The target is an MSMEG_0570 family nitrogen starvation response protein from Cytophagales, possibly a single domain of it.

Target sequence: MPETYVHIQWPDGRDETIYSPSSVIRTYFEPGTELNLPDFEQRCATALQHASRRVRETYGYECTAAMAEKHRMAAAIQAIRRTHPGPDESTVRILTIH

Starting nanobody, numbered sequentially along the chain: QVQLVESGGSLVQPGGSLRLSCAASGRTISDLVIGWFRQAPGKEREFVAAIIVRFGITNYADSAKGRFTLSRDNTKNTVYLQMNSLKPDDTAVYYCAAAEIDIDDYSEEEFKYWGQGTQVTVSS

Predicted structure:
């Protein structure tokens, strides 16, 4: 269950890294693709919830890092919505996954 | 509960094409992973392709890549498997199956609901 890092670019051009304690996040993202903000939002939340469940099933404890990352990403998306014109048509670019 | 009904299986010549349909009822396919498995006579049932319907994310077995294409029609609650360049080795009963969205792999054990199957025969 290797830790995985998803590098993205927000609609405002900032780069960011999503941390996942589980490689299951690779199921939800493909490098070189773009997602509109609502699609990215759903996919990101689902992926991190799935990663949290994988840690619980494997190690028997709740993974606070995955849930904290889910909250952090939700807040970042909300910030884009407040500041970017036409946020639901804006895109998040998936750069790399390691 | 989910009911799945496959259709579209037929006899075709090598090189031909078929489109299989998997119509679901009981739940929206948007909440599911829909997969196709096949079983040839005397062989174990094997994974062919699956779609995480909500996100449009597809995965294909090596034997299907480049020849088979999944698609979805949410208004008809149906997933399609377009099969092109069919070969005699593709002869099998094709089963539609459904799983929860957060499955870990595409093994049979992850799929809770199964259709009755549709026969595809590729013969000259």
């Amino acid at each position: 269950m290797p830790e995985t890092y998803v590098h993205i670019q927000w609609p405002d051009g900032r780069d960011e890294t999503i941390y996942s304690p589980s490689s299951v996040i690779r199921t939800y993202f493909e490098p070189g693709t773009e997602l509109n903000l609502p699609d990215f939002e759903q996919r990101c939340a689902t992926a991190l919830q799935h990663a949290s469940r994988r840690v619980r099933e494997t190690y028997g404890y709740e993974c606070t890092a995955a849930m904290a990352e889910k909250h952090r990403m939700a807040a970042a998306i909300q910030a884009i919505r407040r500041t970017h014109p036409g946020p639901d048509e804006s895109t998040v670019r998936i750069l790399t996954i390691h | 509960q989910v009911q799945l009904v496959e259709s579209g299986g037929s006899l075709v010549q090598p090189g031909g094409s078929l489109r299989l349909s998997c119509a679901a009822s009981g739940r929206t396919i948007s909440d599911l992973v829909i997969g196709w498995f096949r079983q040839a006579p005397g062989k174990e049932r094997e994974f062919v392709a699956a779609i995480i319907v909500r996100f449009g994310i597809t995965n294909y077995a090596d034997s299907a890549k480049g020849r088979f294409t999944l698609s979805r029609d949410n208004t008809k609650n149906t997933v399609y498997l377009q099969m092109n360049s069919l070969k005699p080795d593709d002869t099998a009963v094709y089963y539609c199956a459904a799983a929860e969205i957060d499955i870990d792999d595409y093994s049979e054990e992850e799929f809770k609901y199964w259709g009755q199957g549709t026969q595809v025969t590729v013969s000259s």

All structures and effects on binding described here are computed, and none has been tested experimentally.

The first mutant changes the binder's Ile103, in CDR3, to Gln and scores below the starting design. Ile103 only grazes the target's His50, and the mutant cannot be placed reliably on the target. So light a contact does not explain the loss, and the starting design remains the baseline.

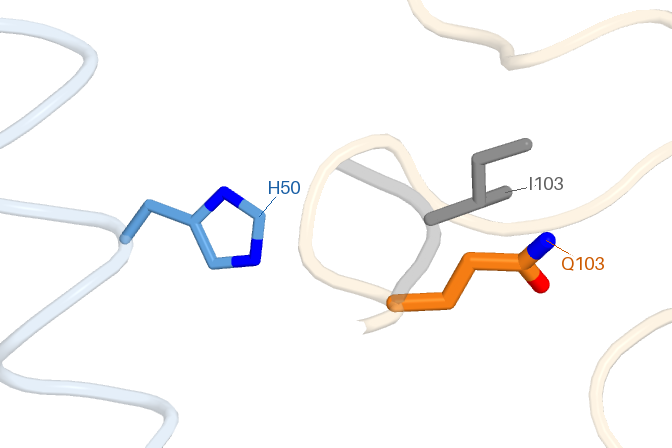
Ile103 to Gln near His50, with the old side chain gray, the new one orange and target residues blue. Dashes in these pictures mark polar contacts in a single prediction; the discussion ignores those that don't recur across predictions.

Replacing the binder's Arg54 with Asn, in CDR2, is predicted to destabilize the complex. The arginine makes only marginal contact with the target's Gln42. With the shorter, neutral Asn, the binding mode becomes uncertain, for reasons the contacts leave open.

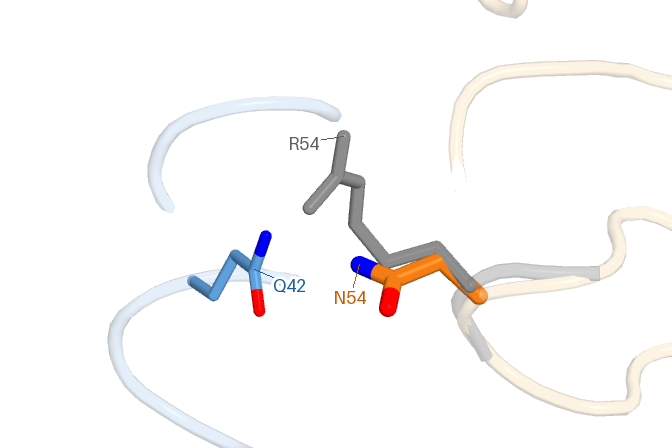
Binder Arg54 to Asn, with the target's Gln42.

A mutant combining Ile101 to Glu, Asp105 to Gln and Phe111 to Tyr, all in CDR3, is expected to be a weaker binder. Ile101 brushes the target's Tyr28, while the other two have no consistent target contact. No dependable pose emerges, and the loss cannot be assigned to any one replacement.

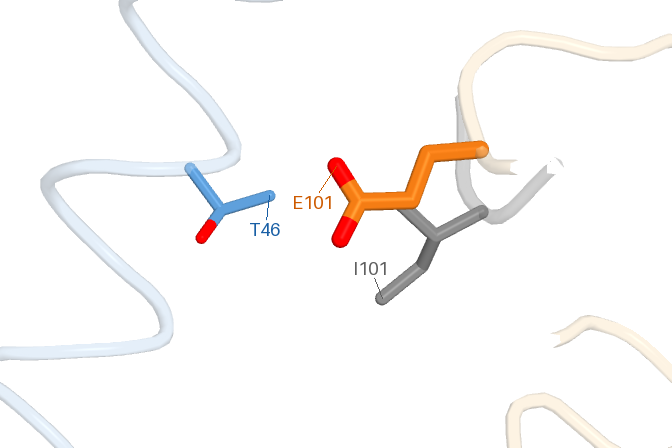
Ile101 to Glu, overlaid on the earlier pose, with the target's Thr46.

Asp102 to Leu, also in CDR3, scores above the baseline. Asp102 lies against the target's His50, with a backbone hydrogen bond to it and a salt bridge to Arg53. Leu gives up the salt bridge but packs against Gln49, His50 and Arg53 and forms a backbone hydrogen bond to Arg53. The binder's Ile103 now makes a backbone bond to His50. Broader packing along this helix probably outweighs the lost charge pair. Leu102 is carried forward.

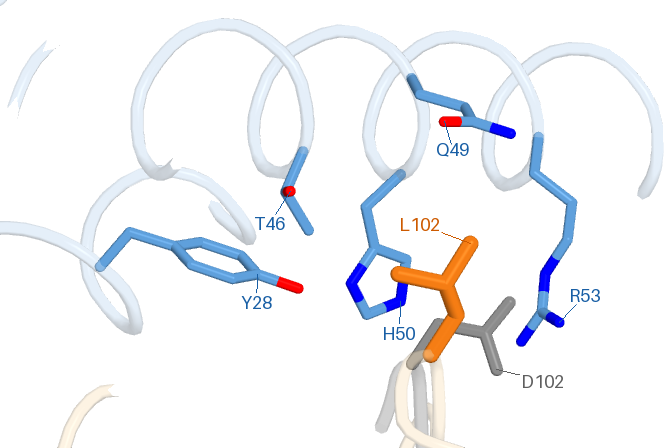
Asp102 to Leu among the target's Tyr28, Thr46, Gln49, His50 and Arg53.

On this baseline, Ile101 to Glu alone scores about the same. A faint contact with the target's Tyr28 gives way to an equally faint one with Arg53. The carboxylate forms no salt bridge, and Ile101 stays.

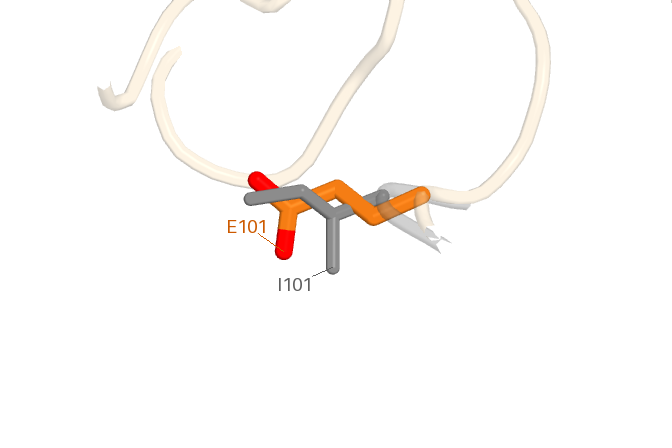
Ile101 to Glu, with no target residue close enough to be drawn.

With Phe55 to Thr in CDR2, the mutant is expected to be a much weaker binder. Phe55 rests against the target's Tyr28, Gln42, Arg43 and Thr46 and makes a backbone hydrogen bond to Arg43. The small, polar Thr probably cannot cover that surface, and the model finds no convincing arrangement for the complex.

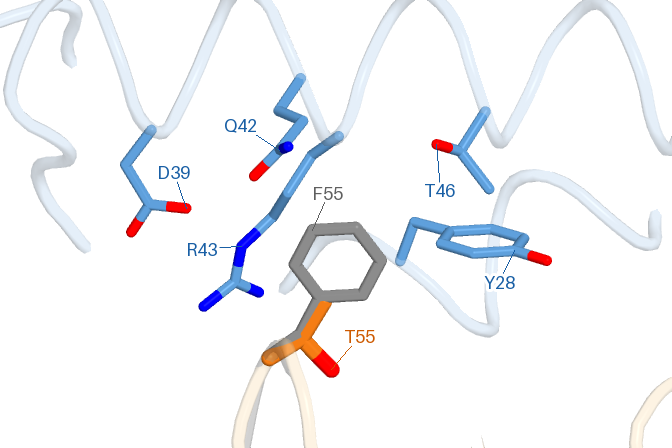
Phe55 to Thr, overlaid on the earlier pose, with the target's Tyr28, Asp39, Gln42, Arg43 and Thr46.

Phe55 to Ile scores far below the baseline, again without a reliable pose. Ile keeps the position hydrophobic, so that property alone seems insufficient. Both replacements suggest that the site needs the reach and flat face of the ring, which can lie against Tyr28 and the long Arg43 side chain of the target. Phe55 is retained.

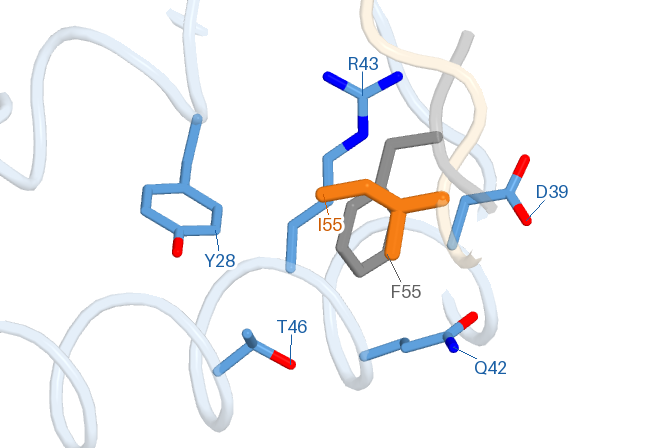
Phe55 to Ile beside the target's Tyr28, Asp39, Gln42, Arg43 and Thr46.

Changing Asp104 to Ser in CDR3 is predicted to destabilize the complex severely. Asp104 hydrogen-bonds to the target's His50 and packs against the target's Arg54, although it also sits near the like-charged Glu57. With Ser, the pose is uncertain. A negative charge beside the target's arginines probably matters more than any repulsion from Glu57.

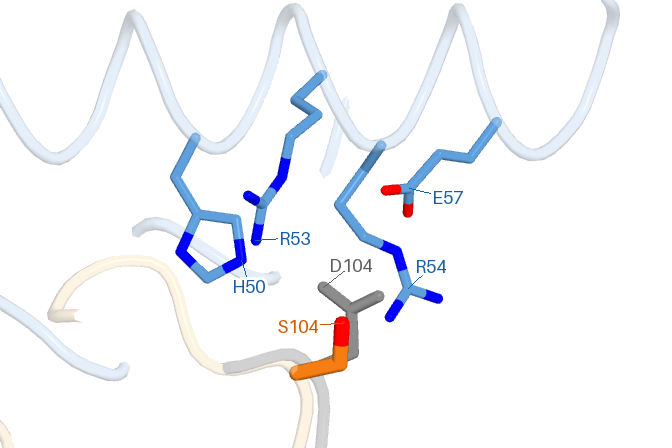
Asp104 to Ser with the target's His50, Arg53, Arg54 and Glu57.

Asp104 to Glu is expected to give a stronger binder. Glu keeps the hydrogen bond to His50, adds packing against it, and forms salt bridges with the target's Arg53 and Arg54. The extra methylene appears to bring the charge within reach of both, even though Glu57 remains close and the binder's Ile103 loses its backbone bond. Glu104 joins Leu102 in the baseline.

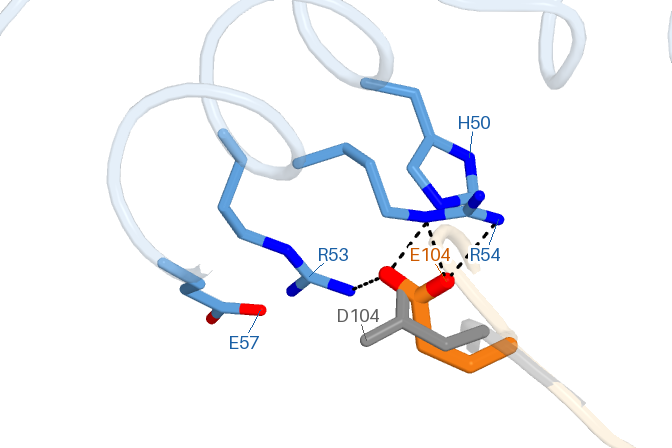
Asp104 to Glu with the target's His50, Arg53, Arg54 and Glu57.

Together, the binder replacements Arg54 to Lys, Leu102 to Asp and Glu104 to Asp score far below the baseline, with no trustworthy pose. Two of them undo the gains so far, the leucine's packing and the glutamate's reach, which plausibly accounts for much of the drop. The part played by Lys cannot be separated here.

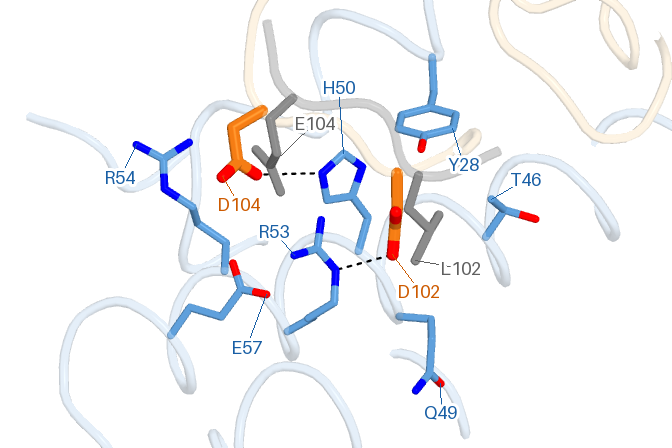
Glu104 to Asp and Leu102 to Asp, with the target's Tyr28, Thr46, Gln49, His50, Arg53, Arg54 and Glu57.

Ile101 to Glu, now alongside Leu102 and Glu104, is predicted to destabilize the complex. The light touch on the target's Tyr28 disappears, Glu101 finds no steady partner, and Glu104 stops packing against His50. An unpaired charge may be unsettling the loop, so the replacement is not kept.

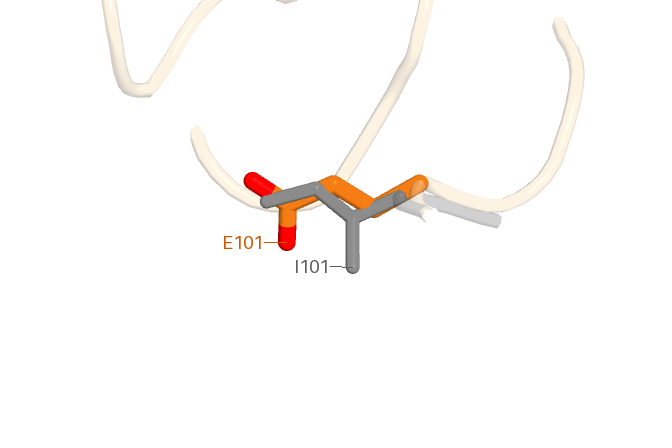
Ile101 to Glu, with no target residue within drawing range.

A mutant carrying Gly56 to Asn in CDR2, Ile101 to Glu and Leu102 to Asp scores above the baseline. The pose shifts. Glu101 now packs against and hydrogen-bonds to the target's His50, with a backbone bond to Tyr28. Asp102 still packs against His50 but trades the leucine's other contacts for a salt bridge and backbone bond to the target's Arg54, close to Glu57. Glu104 leaves His50 and Arg53 and meets Ser23 and Val24, while the binder's Ile52 gains contact with Thr27. Position 56 has no steady target contact before or after.

No single replacement can take the credit, but Glu101, unhelpful alone, evidently finds partners in this combination. All three enter the baseline.

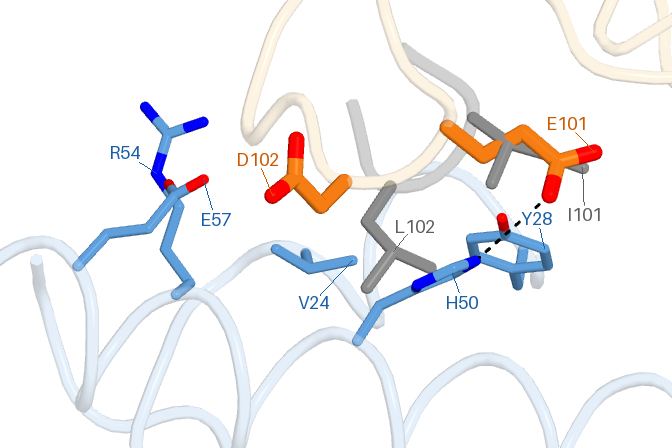
Leu102 to Asp and Ile101 to Glu, with the old binder overlaid on the new pose and the target's Val24, Tyr28, His50, Arg54 and Glu57.

From there, Asp102 to Gly is predicted to stabilize the complex. The salt bridge to the target's Arg54 goes, and Gly only skims that residue, Val24, Tyr28, His50 and Arg53. Glu101 exchanges its earlier hydrogen bonds for a side-chain bond to Tyr28, and Glu104 loses contact with Ser23. Removing a negative charge near the target's Glu57 may help, as may glycine's backbone freedom. Gly102 is carried forward.

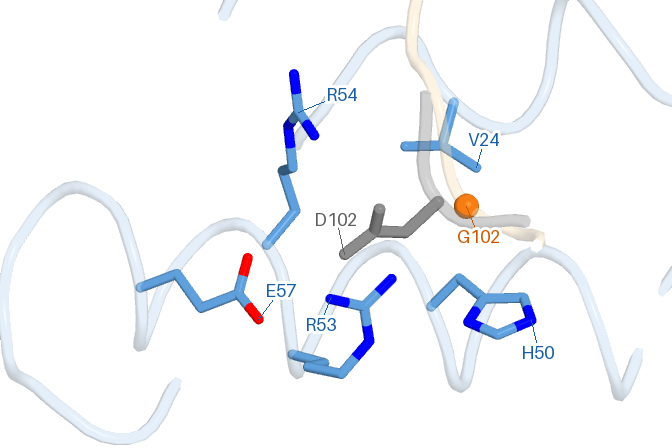
Asp102 to Gly with the target's Val24, His50, Arg53, Arg54 and Glu57.

Shortening Glu104 to Asp yields a mutant expected to bind more weakly. Glu packs against the target's Met1, Val24 and Arg54 and forms a salt bridge with that arginine. Asp keeps the bridge and makes hydrogen bonds with Ser22, Ser23 and Val24, but loses the packing. The new bonds apparently do not compensate, perhaps because these polar groups must first shed water. Glu104 stays.

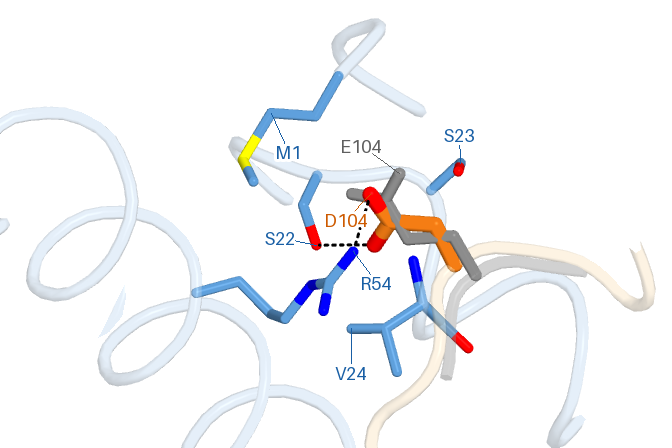
Glu104 to Asp with the target's Met1, Ser22, Ser23, Val24 and Arg54.

Glu101 to Phe scores below the baseline. Both residues pack against the target's His50, but Phe lacks the hydrogen bond to Tyr28 and the backbone bond to Arg53. Glu104 regains contact with Ser23, yet in this pose the polar bonds at position 101 seem worth more than a ring. Glu101 is retained.

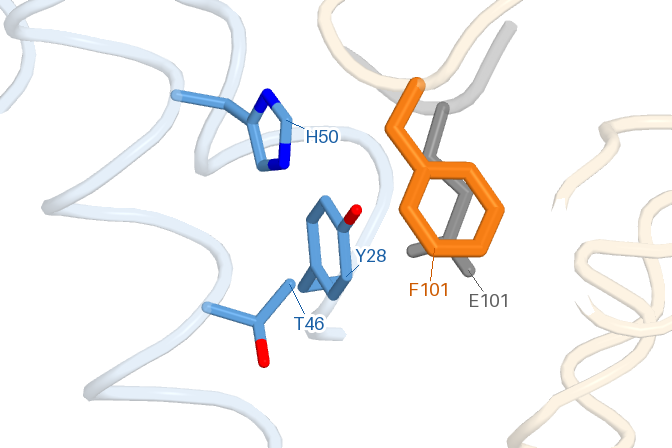
Glu101 to Phe with the target's Tyr28, Thr46 and His50.

The binder's Arg54 to Lys, on its own, leaves the predicted stability essentially unchanged. Arg just reaches the target's Thr46, and Lys makes no consistent contact. Since Asn fared worse earlier, length or positive charge may matter here, though the backgrounds differ. The baseline keeps Arg.

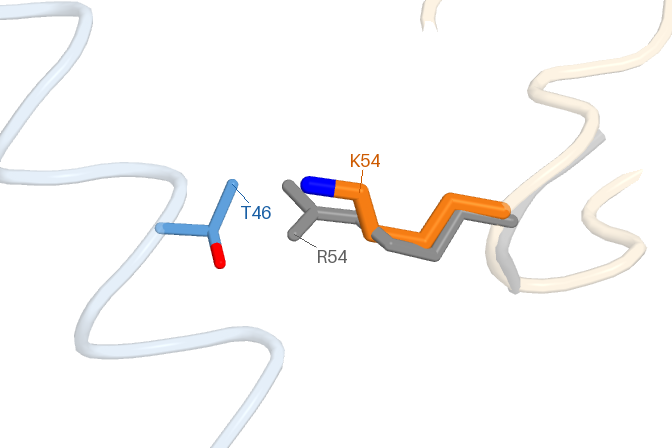
Binder Arg54 to Lys, with the target's Thr46.

The best design carries Asn56, Glu101, Gly102 and Glu104. It scores far above the starting nanobody, and its interface is modeled with confidence.

Final sequence: QVQLVESGGSLVQPGGSLRLSCAASGRTISDLVIGWFRQAPGKEREFVAAIIVRFNITNYADSAKGRFTLSRDNTKNTVYLQMNSLKPDDTAVYYCAAAEEGIEDYSEEEFKYWGQGTQVTVSS

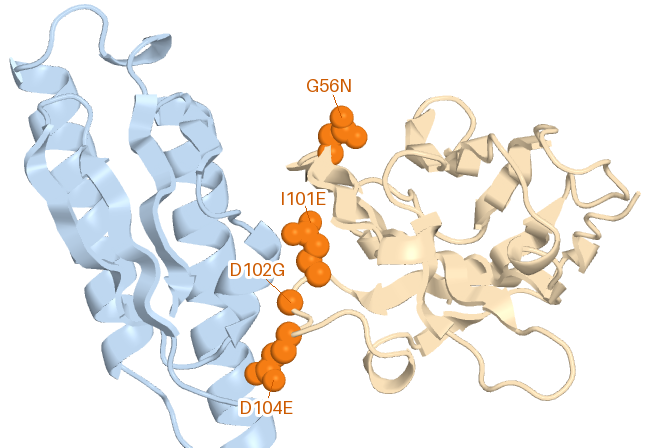
The final complex, with the target pale blue, the binder pale orange and side chains that differ from the start as orange spheres.

For this target, the predictions favor an aromatic anchor in CDR2 and well-placed acidic residues in CDR3. The binder's Phe55 covers the target's Tyr28, Gln42, Arg43 and Thr46, supported by hydrophobic Ile52 and Ile57 around Tyr28 and by Tyr106 against Thr27. Position 104 favors Glu over Asp in both poses, and in the final design both Glu104 and Glu110 pair with the target's Arg54. Positions 101 and 102 are best chosen together: the final pose favors Glu101, hydrogen-bonded to Tyr28 and packed against His50, beside a Gly102 that brings no charge near Glu57.

The predictions argue against smaller, branched residues at binder position 55, Ser at 104, and adding Glu101 where it has no partner. Lightly contacting positions also call for caution, since Gln103 and Asn54 each score below their baseline.